Mutating a nanobody against a Bacillaceae protein involved in ribonucleotide reduction

One lysine stands out on this target, a Bacillaceae protein involved in ribonucleotide reduction. It projects from a helix into the CDR3 loop of our nanobody binder, which meets it with a salt bridge, a hydrogen bond and an aromatic ring. Nearby on the target lie a pair of aspartates and an exposed strand edge.

The target sequence: MLLVYMTITGNVKDFIERVDMKSHEINPTNPFHEVSEDYIVVVPSYENMITEEVSDFIDYKGNREHLLGFASSGNLNFDDLYCVNAKELSAKYSKPLIFTFEYAGTDKDLENFKKEVNKIAVSPINV

The starting nanobody: QVKLQESGGGLVQPGESLTLSCAVSVRDLSKYFLGWYRQAPGKQREMVASIAPGGGTEYLDSVKGRFTVSRDNTKNTVKLQMNSLKPEDTAIYYCNAFTLENNRVYDYWGQGTQVTVSS

A model of the two together, with the target as the first chain:
Amino acid sequence: MLLVYMTITGNVKDFIERVDMKSHEINPTNPFHEVSEDYIVVVPSYENMITEEVSDFIDYKGNREHLLGFASSGNLNFDDLYCVNAKELSAKYSKPLIFTFEYAGTDKDLENFKKEVNKIAVSPINV
Amino acid sequence: QVKLQESGGGLVQPGESLTLSCAVSVRDLSKYFLGWYRQAPGKQREMVASIAPGGGTEYLDSVKGRFTVSRDNTKNTVKLQMNSLKPEDTAIYYCNAFTLENNRVYDYWGQGTQVTVSS
Repeated sequence: MLLVYMTITGNVKDFIERVDMKSHEINPTNPFHEVSEDYIVVVPSYENMITEEVSDFIDYKGNREHLLGFASSGNLNFDDLYCVNAKELSAKYSKPLIFTFEYAGTDKDLENFKKEVNKIAVSPINV
Repeated sequence: QVKLQESGGGLVQPGESLTLSCAVSVRDLSKYFLGWYRQAPGKQREMVASIAPGGGTEYLDSVKGRFTVSRDNTKNTVKLQMNSLKPEDTAIYYCNAFTLENNRVYDYWGQGTQVTVSS
């Protein structure tokens, strides 16, 4: 399982580094990178420009067929914007938003994230 | 099991209005993020409007000023008031609700209701 991510403030990157799974950071100036294994996309909640680069990655070559789902960092104090990027991507690609975490996430969040990733890897769903 | 049931779709002329309603079978709607999504033939599904537990709203740019999302936590409903309808608003409209438990997302979708604006 590959974790594909994009980060603006570093929260997502900090989470990914602590999860210690195979990962790929989307390059915002050149998102066109082909993957050959199943992946989850991890994004921040509320930066609109993120969805264009993430969509370019997902739509590149065969990448879309390996997409299993989304996870989001966020801040519940931004109520109206909470997980908006991930929900838009989830709806666009018909893949579930499976997990959220505040800021860079806690160690418990890492444990729970790995559980949710394993569930979707074993039993992929469309939404 | 949480169930969402949309109603209020139909065929209308350009410039007319429709109100979509979604009944959400939950004990406490106030904990849910609610939204309306749409999918036109040959297009990808897109968010139209969302309303958060705290009442904050977001809208697709092309519907701002024409559409209004609202929630009634006592009646377990979310509504979409659609004014000044255009042919490009023709789509299946889906109700969505999600909540969190231990950071896991519990995400629920309705079956959809057709809105057709004649061209």

Nothing here is measured in a lab: all structures and outcomes are computed predictions. Numbering runs sequentially along each chain rather than following an antibody scheme. Mutations are always in the binder, and each mutant is built on and compared with the working design, the best so far.

We begin with Glu58 to Trp and Val105 to Trp. Glu58, in CDR2, rests against the target's Leu81 and like-charged Asp80. Val105, in CDR3, lies against target Leu97, Ile98 and Phe99, pairing backbones with Ile98. For this mutant, predicted affinity falls sharply. No reliable pose emerges, so contacts cannot tell us which tryptophan is responsible.

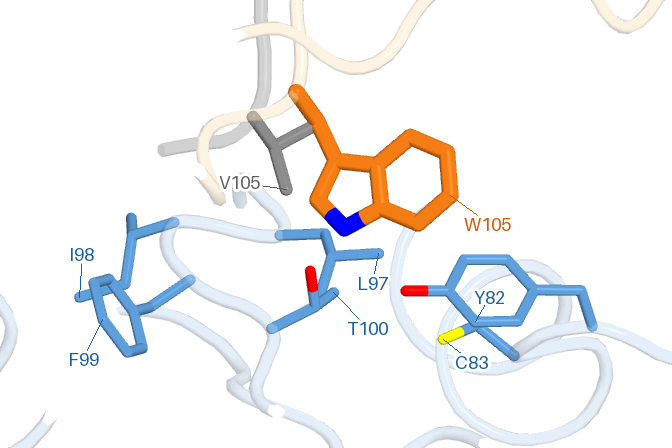
Val105 to Trp, with the old side chain gray, the new one orange, and target residues including Leu97, Ile98 and Phe99 blue. Only one of the repeated predictions is pictured each time, with dashes for its possible hydrogen bonds; the text goes by what most predictions agree on, which may be fewer bonds.

Next come Gly54 to Phe and Asn103 to Phe. The backbone of Gly54, in CDR2, hydrogen-bonds to target Asp79. Asn103, in CDR3, touches target Phe99, pairs backbones with Thr100 and hydrogen-bonds to Asp109. If you make both mutations, predicted binding goes far down. Phe103 now leans on target Phe99, Asn112 and Glu116 without those bonds, and Phe54 only grazes Asp79. The new packing probably cannot repay the lost backbone bonds.

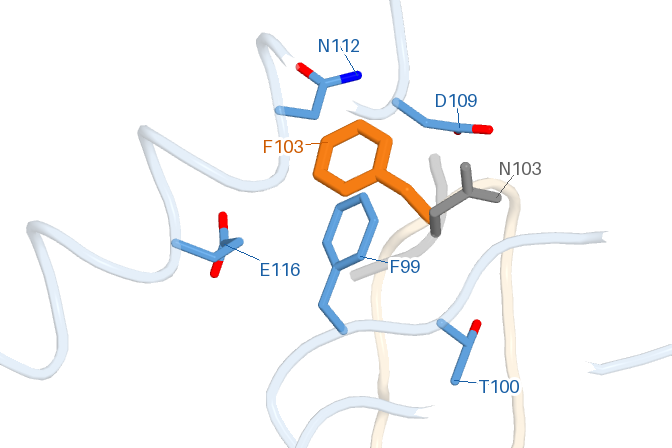
Asn103 to Phe, with target Phe99, Thr100, Asp109, Asn112 and Glu116.

Now take Gly54 to His with Val105 to Tyr, replacing the residues that bond to target Asp79 and Ile98. The computed binding call is a large loss. The binder cannot be placed with confidence, so crowding by the rings is only a guess.

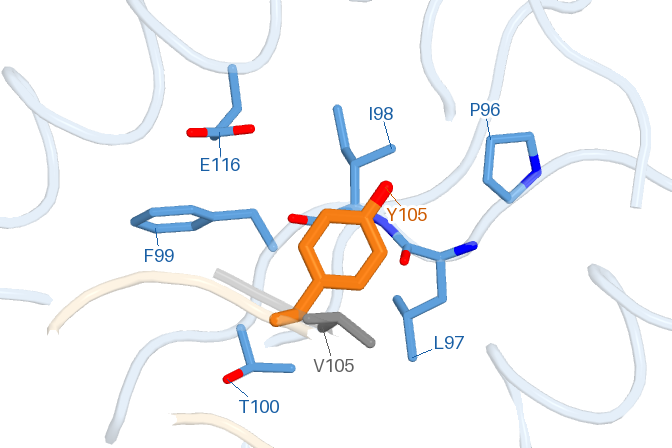
Val105 to Tyr, overlaid on the working design's pose, near target Leu97, Ile98 and Phe99.

Consider Phe33 to Leu with Asn96 to Gly. Phe33, in CDR1, sits against target Tyr82, while Asn96, in CDR3, hydrogen-bonds to the target's central lysine, Lys87. This pair is predicted to disfavor binding strongly. There is no dependable structure to inspect, though removing either the ring or the lysine's partner could plausibly be costly.

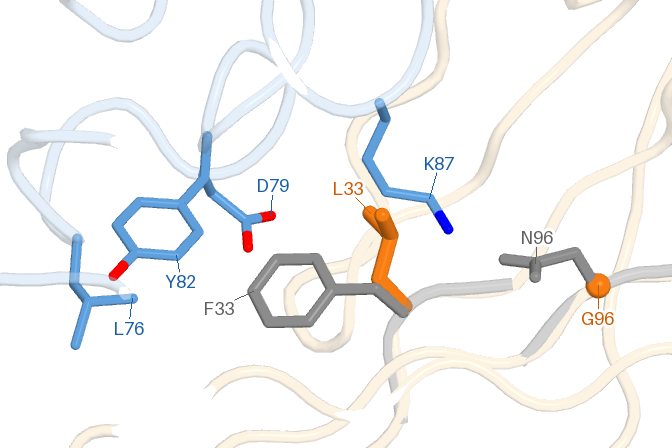
Phe33 to Leu and Asn96 to Gly, overlaid on the working design's pose, with target Leu76, Asp79, Tyr82 and Lys87.

Asn103 to Gly removes the side chain from the residue touching target Phe99, Thr100 and Asp109. In silico, this should raise affinity, and the mutant becomes the working design. Gly103 keeps the backbone bond to Thr100, and neighboring binder Asn102 gains one to target Asn112. Glycine's flexibility may let the loop settle more comfortably along the strand.

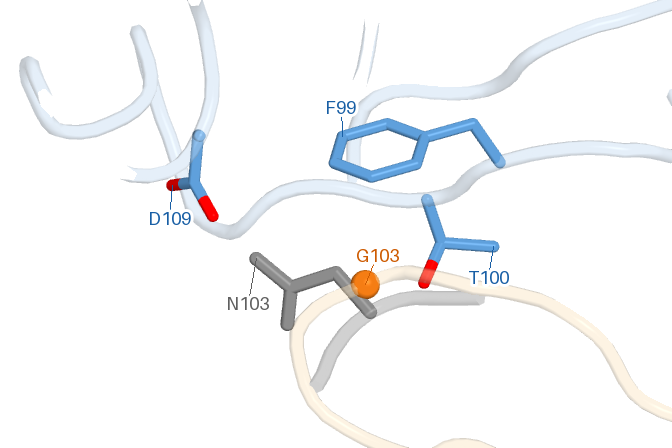
Asn103 to Gly, with target Phe99, Thr100 and Asp109.

Asn102 to Leu changes that neighbor, whose backbone now bonds to target Asn112. The short version of the prediction: likely worse binding. Leu102 loses the bond and merely brushes target Phe99 and Asn112, apparently burying too little of its hydrophobic surface to compensate.

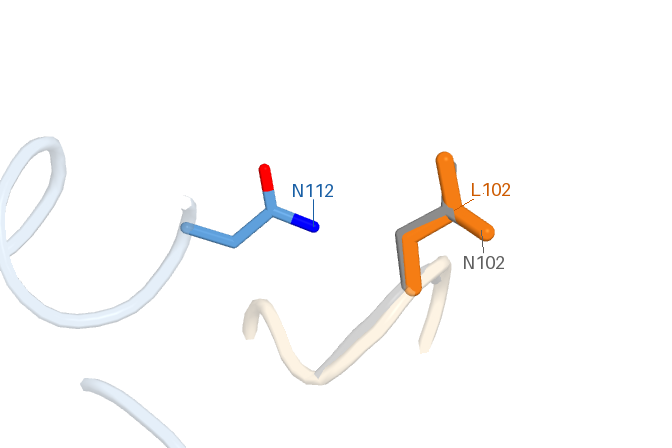
Asn102 to Leu, beside target Asn112.

Back in CDR2, Gly56 to Leu replaces another glycine whose backbone bonds to target Asp79. For this mutant, modelled affinity falls. Leu56 settles against target Asp80 and Leu81, but binder positions 54 and 56 lose their bonds to Asp79, and Ala52 loses contact with it. The added bulk seems to shift the loop off the aspartate.

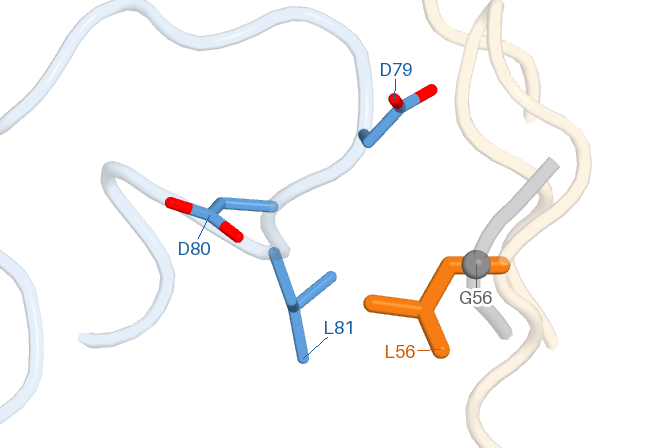
Gly56 to Leu, with target Asp79, Asp80 and Leu81.

Phe98 to Tyr comes with Asn102 to Asp, both in CDR3. Phe98 presses against target Lys87, and Asn102 bonds to target Asn112. Make these two, and expected binding goes down steeply. Without a trustworthy pose, contacts explain nothing, and we cannot separate the added hydroxyl from the added charge.

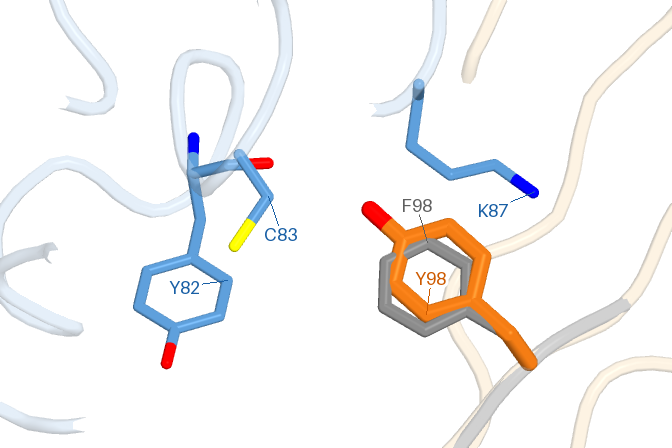
Phe98 to Tyr, overlaid on the working design's pose, with target Tyr82, Cys83 and Lys87.

Gly54 to Asn with Val105 to Phe revisits the bond to target Asp79 and the hydrophobic patch around target Ile98. The predicted call is a large loss, with no convincing pose. All three aromatic replacements of Val105 fare badly, suggesting limited room there, although each comes with a second mutation.

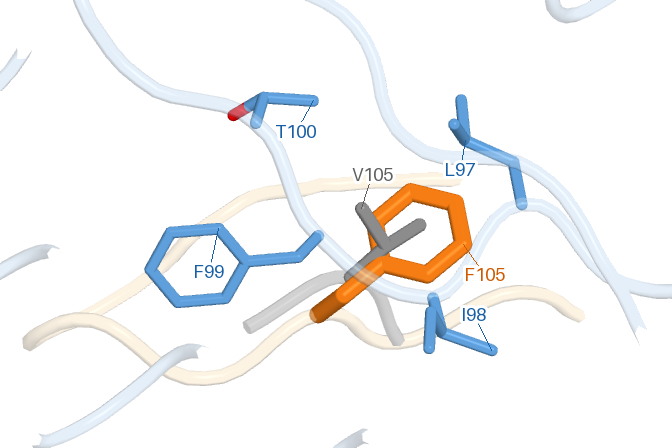
Val105 to Phe, overlaid on the working design's pose, with target Leu97 through Thr100.

Glu58 to Asp shortens the acid lying against target Asp80 and Leu81. This mutation has a roughly neutral influence on predicted binding and is not kept. Asp58 leaves those residues but sits near target Glu88, perhaps exchanging one repulsion for another.

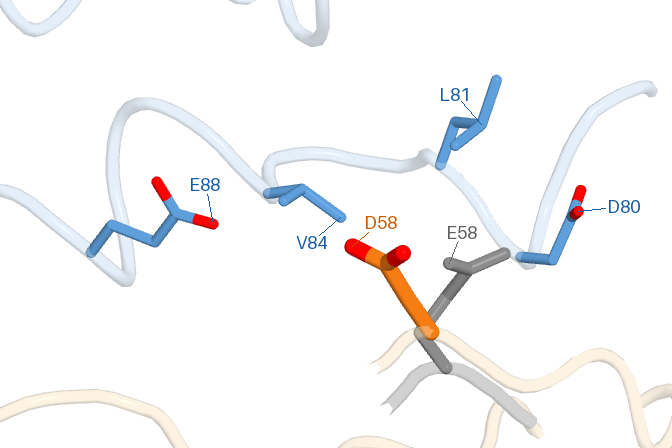
Glu58 to Asp, with target Asp80, Leu81, Val84 and Glu88.

Ser50 to Lys and Gly54 to Glu both fall in CDR2, where Ser50 skims target Asp80 and Gly54 bonds to Asp79. In silico, they should lower affinity greatly. Lys50 finds no stable partner, Glu54 sits close to Asp79, and the backbone bonds from binder positions 54 and 56 disappear. Repulsion between the acids probably contributes.

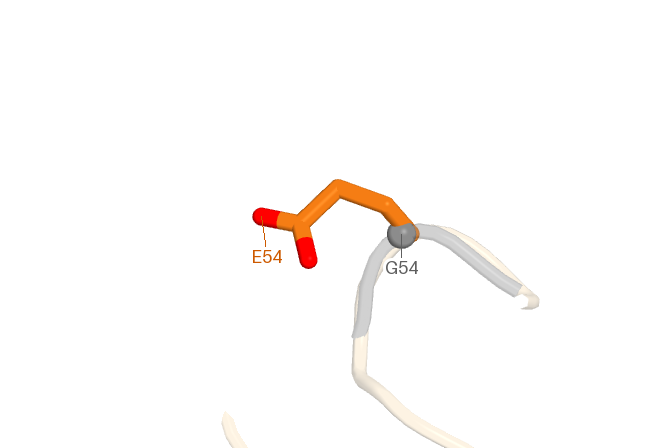
Gly54 to Glu, with the earlier binder overlaid on the new pose and no target residue near enough to draw.

Turn to Phe33 to Ala with Thr57 to Tyr. Phe33 contacts target Tyr82, and Thr57, in CDR2, just reaches target Asp80. In short, the prediction is much worse binding. Neither new residue holds a steady contact, and binder Ala52 and Gly54 let go of target Asp79. The ring at 33 may help seat CDR2, but Tyr57 could also be responsible.

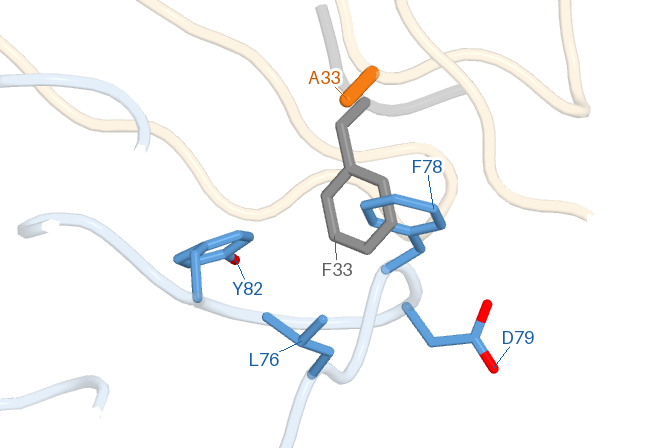
Phe33 to Ala, with target Leu76, Phe78, Asp79 and Tyr82.

Phe33 to Trp with Glu58 to Tyr changes the ring against target Tyr82 and the acid beside target Asp80 and Leu81. For this mutant, predicted affinity rises, and both mutations join the working design. Trp33 covers target Leu76, Asp79 and Tyr82 and hydrogen-bonds to the Asp79 backbone. Tyr58 nestles against target Tyr46, Leu81 and Val84 and hydrogen-bonds to Glu88. Rings bearing a hydrogen-bond donor seem to suit this mixed hydrophobic and acidic surface, though neither mutation can be credited alone.

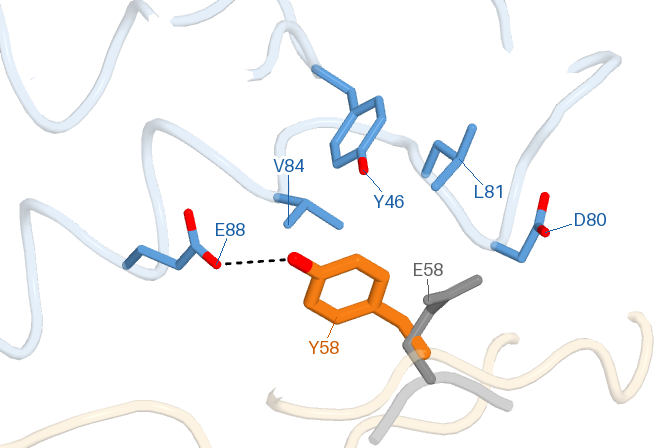
Glu58 to Tyr, with target Tyr46, Asp80, Leu81, Val84 and Glu88.

Pro53 to Val accompanies Asn96 to Asp. Pro53, in CDR2, lightly touches target Asp79, and Asn96 bonds to target Lys87. If you make both, computed binding stays about where it is, and neither is kept. Val53 remains peripheral, while Asp96 forms a salt bridge with Lys87. The cost of stripping water from the new charge may offset that attraction.

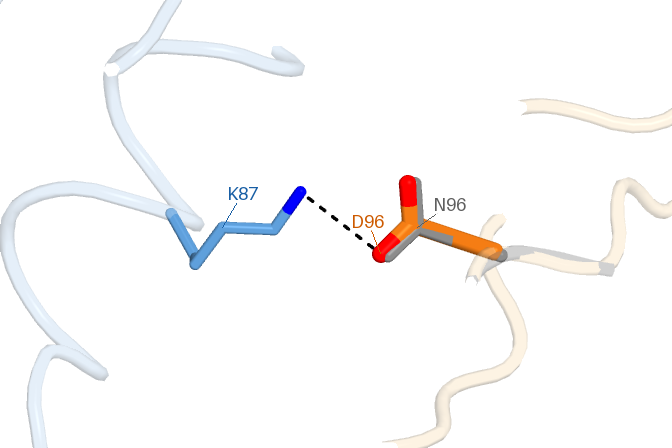
Asn96 to Asp, beside target Lys87.

Asp107 to Glu lengthens the CDR3 acid that forms a salt bridge with target Lys87. The computed binding call is a gain, and the mutation is kept. Glu107 makes the same bridge, so the contacts do not explain the difference, though its longer reach may allow better geometry.

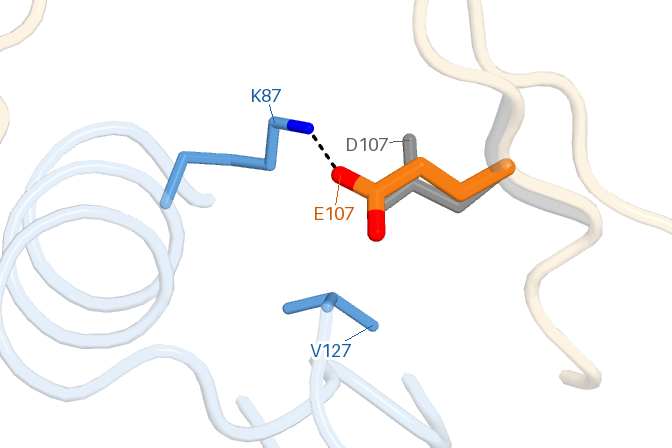
Asp107 to Glu, with target Lys87 and Val127.

The best design overall carries Phe33 to Trp, Glu58 to Tyr, Asn103 to Gly and Asp107 to Glu. It is predicted to bind far better than the starting nanobody, with a confidently modelled interface.

Its sequence: QVKLQESGGGLVQPGESLTLSCAVSVRDLSKYWLGWYRQAPGKQREMVASIAPGGGTYYLDSVKGRFTVSRDNTKNTVKLQMNSLKPEDTAIYYCNAFTLENGRVYEYWGQGTQVTVSS

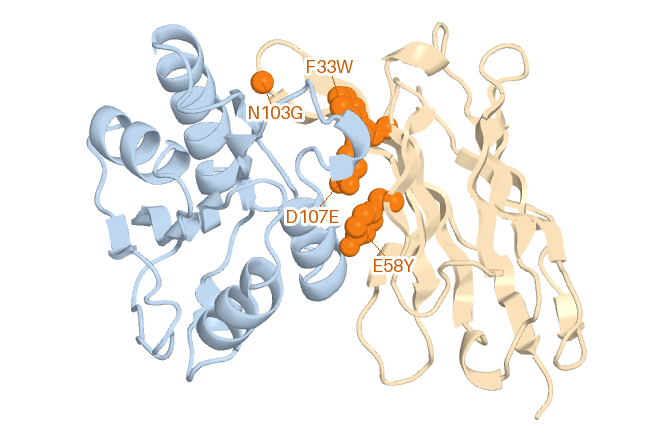
The whole final complex, target pale blue and binder pale orange, with side chains that differ from the start as orange spheres.

What does this target want from a binder? The predictions favor surrounding its Lys87 with a polar partner at binder position 96, phenylalanine at 98 and glutamate at 107. On the target's acidic and hydrophobic surface from Leu76 to Glu88, they favor binder Trp33 and Tyr58 together, rings that both pack and hydrogen-bond. Along the strand, they favor backbone bonds from binder Asn102 and Gly103, with a compact valine at 105. The binder's framework contacts, including Tyr37, Arg45 and Met47, and its Leu100 and Arg104 also form the interface but remain untested.

The predictions disfavor leucine at binder position 56 or 102. On the less certain evidence of double mutants, they also argue against replacing Gly54, removing the ring at 33, or putting an aromatic residue at 103 or 105. Above all, they discourage added bulk that costs backbone hydrogen bonds to the target's Asp79 or Thr100.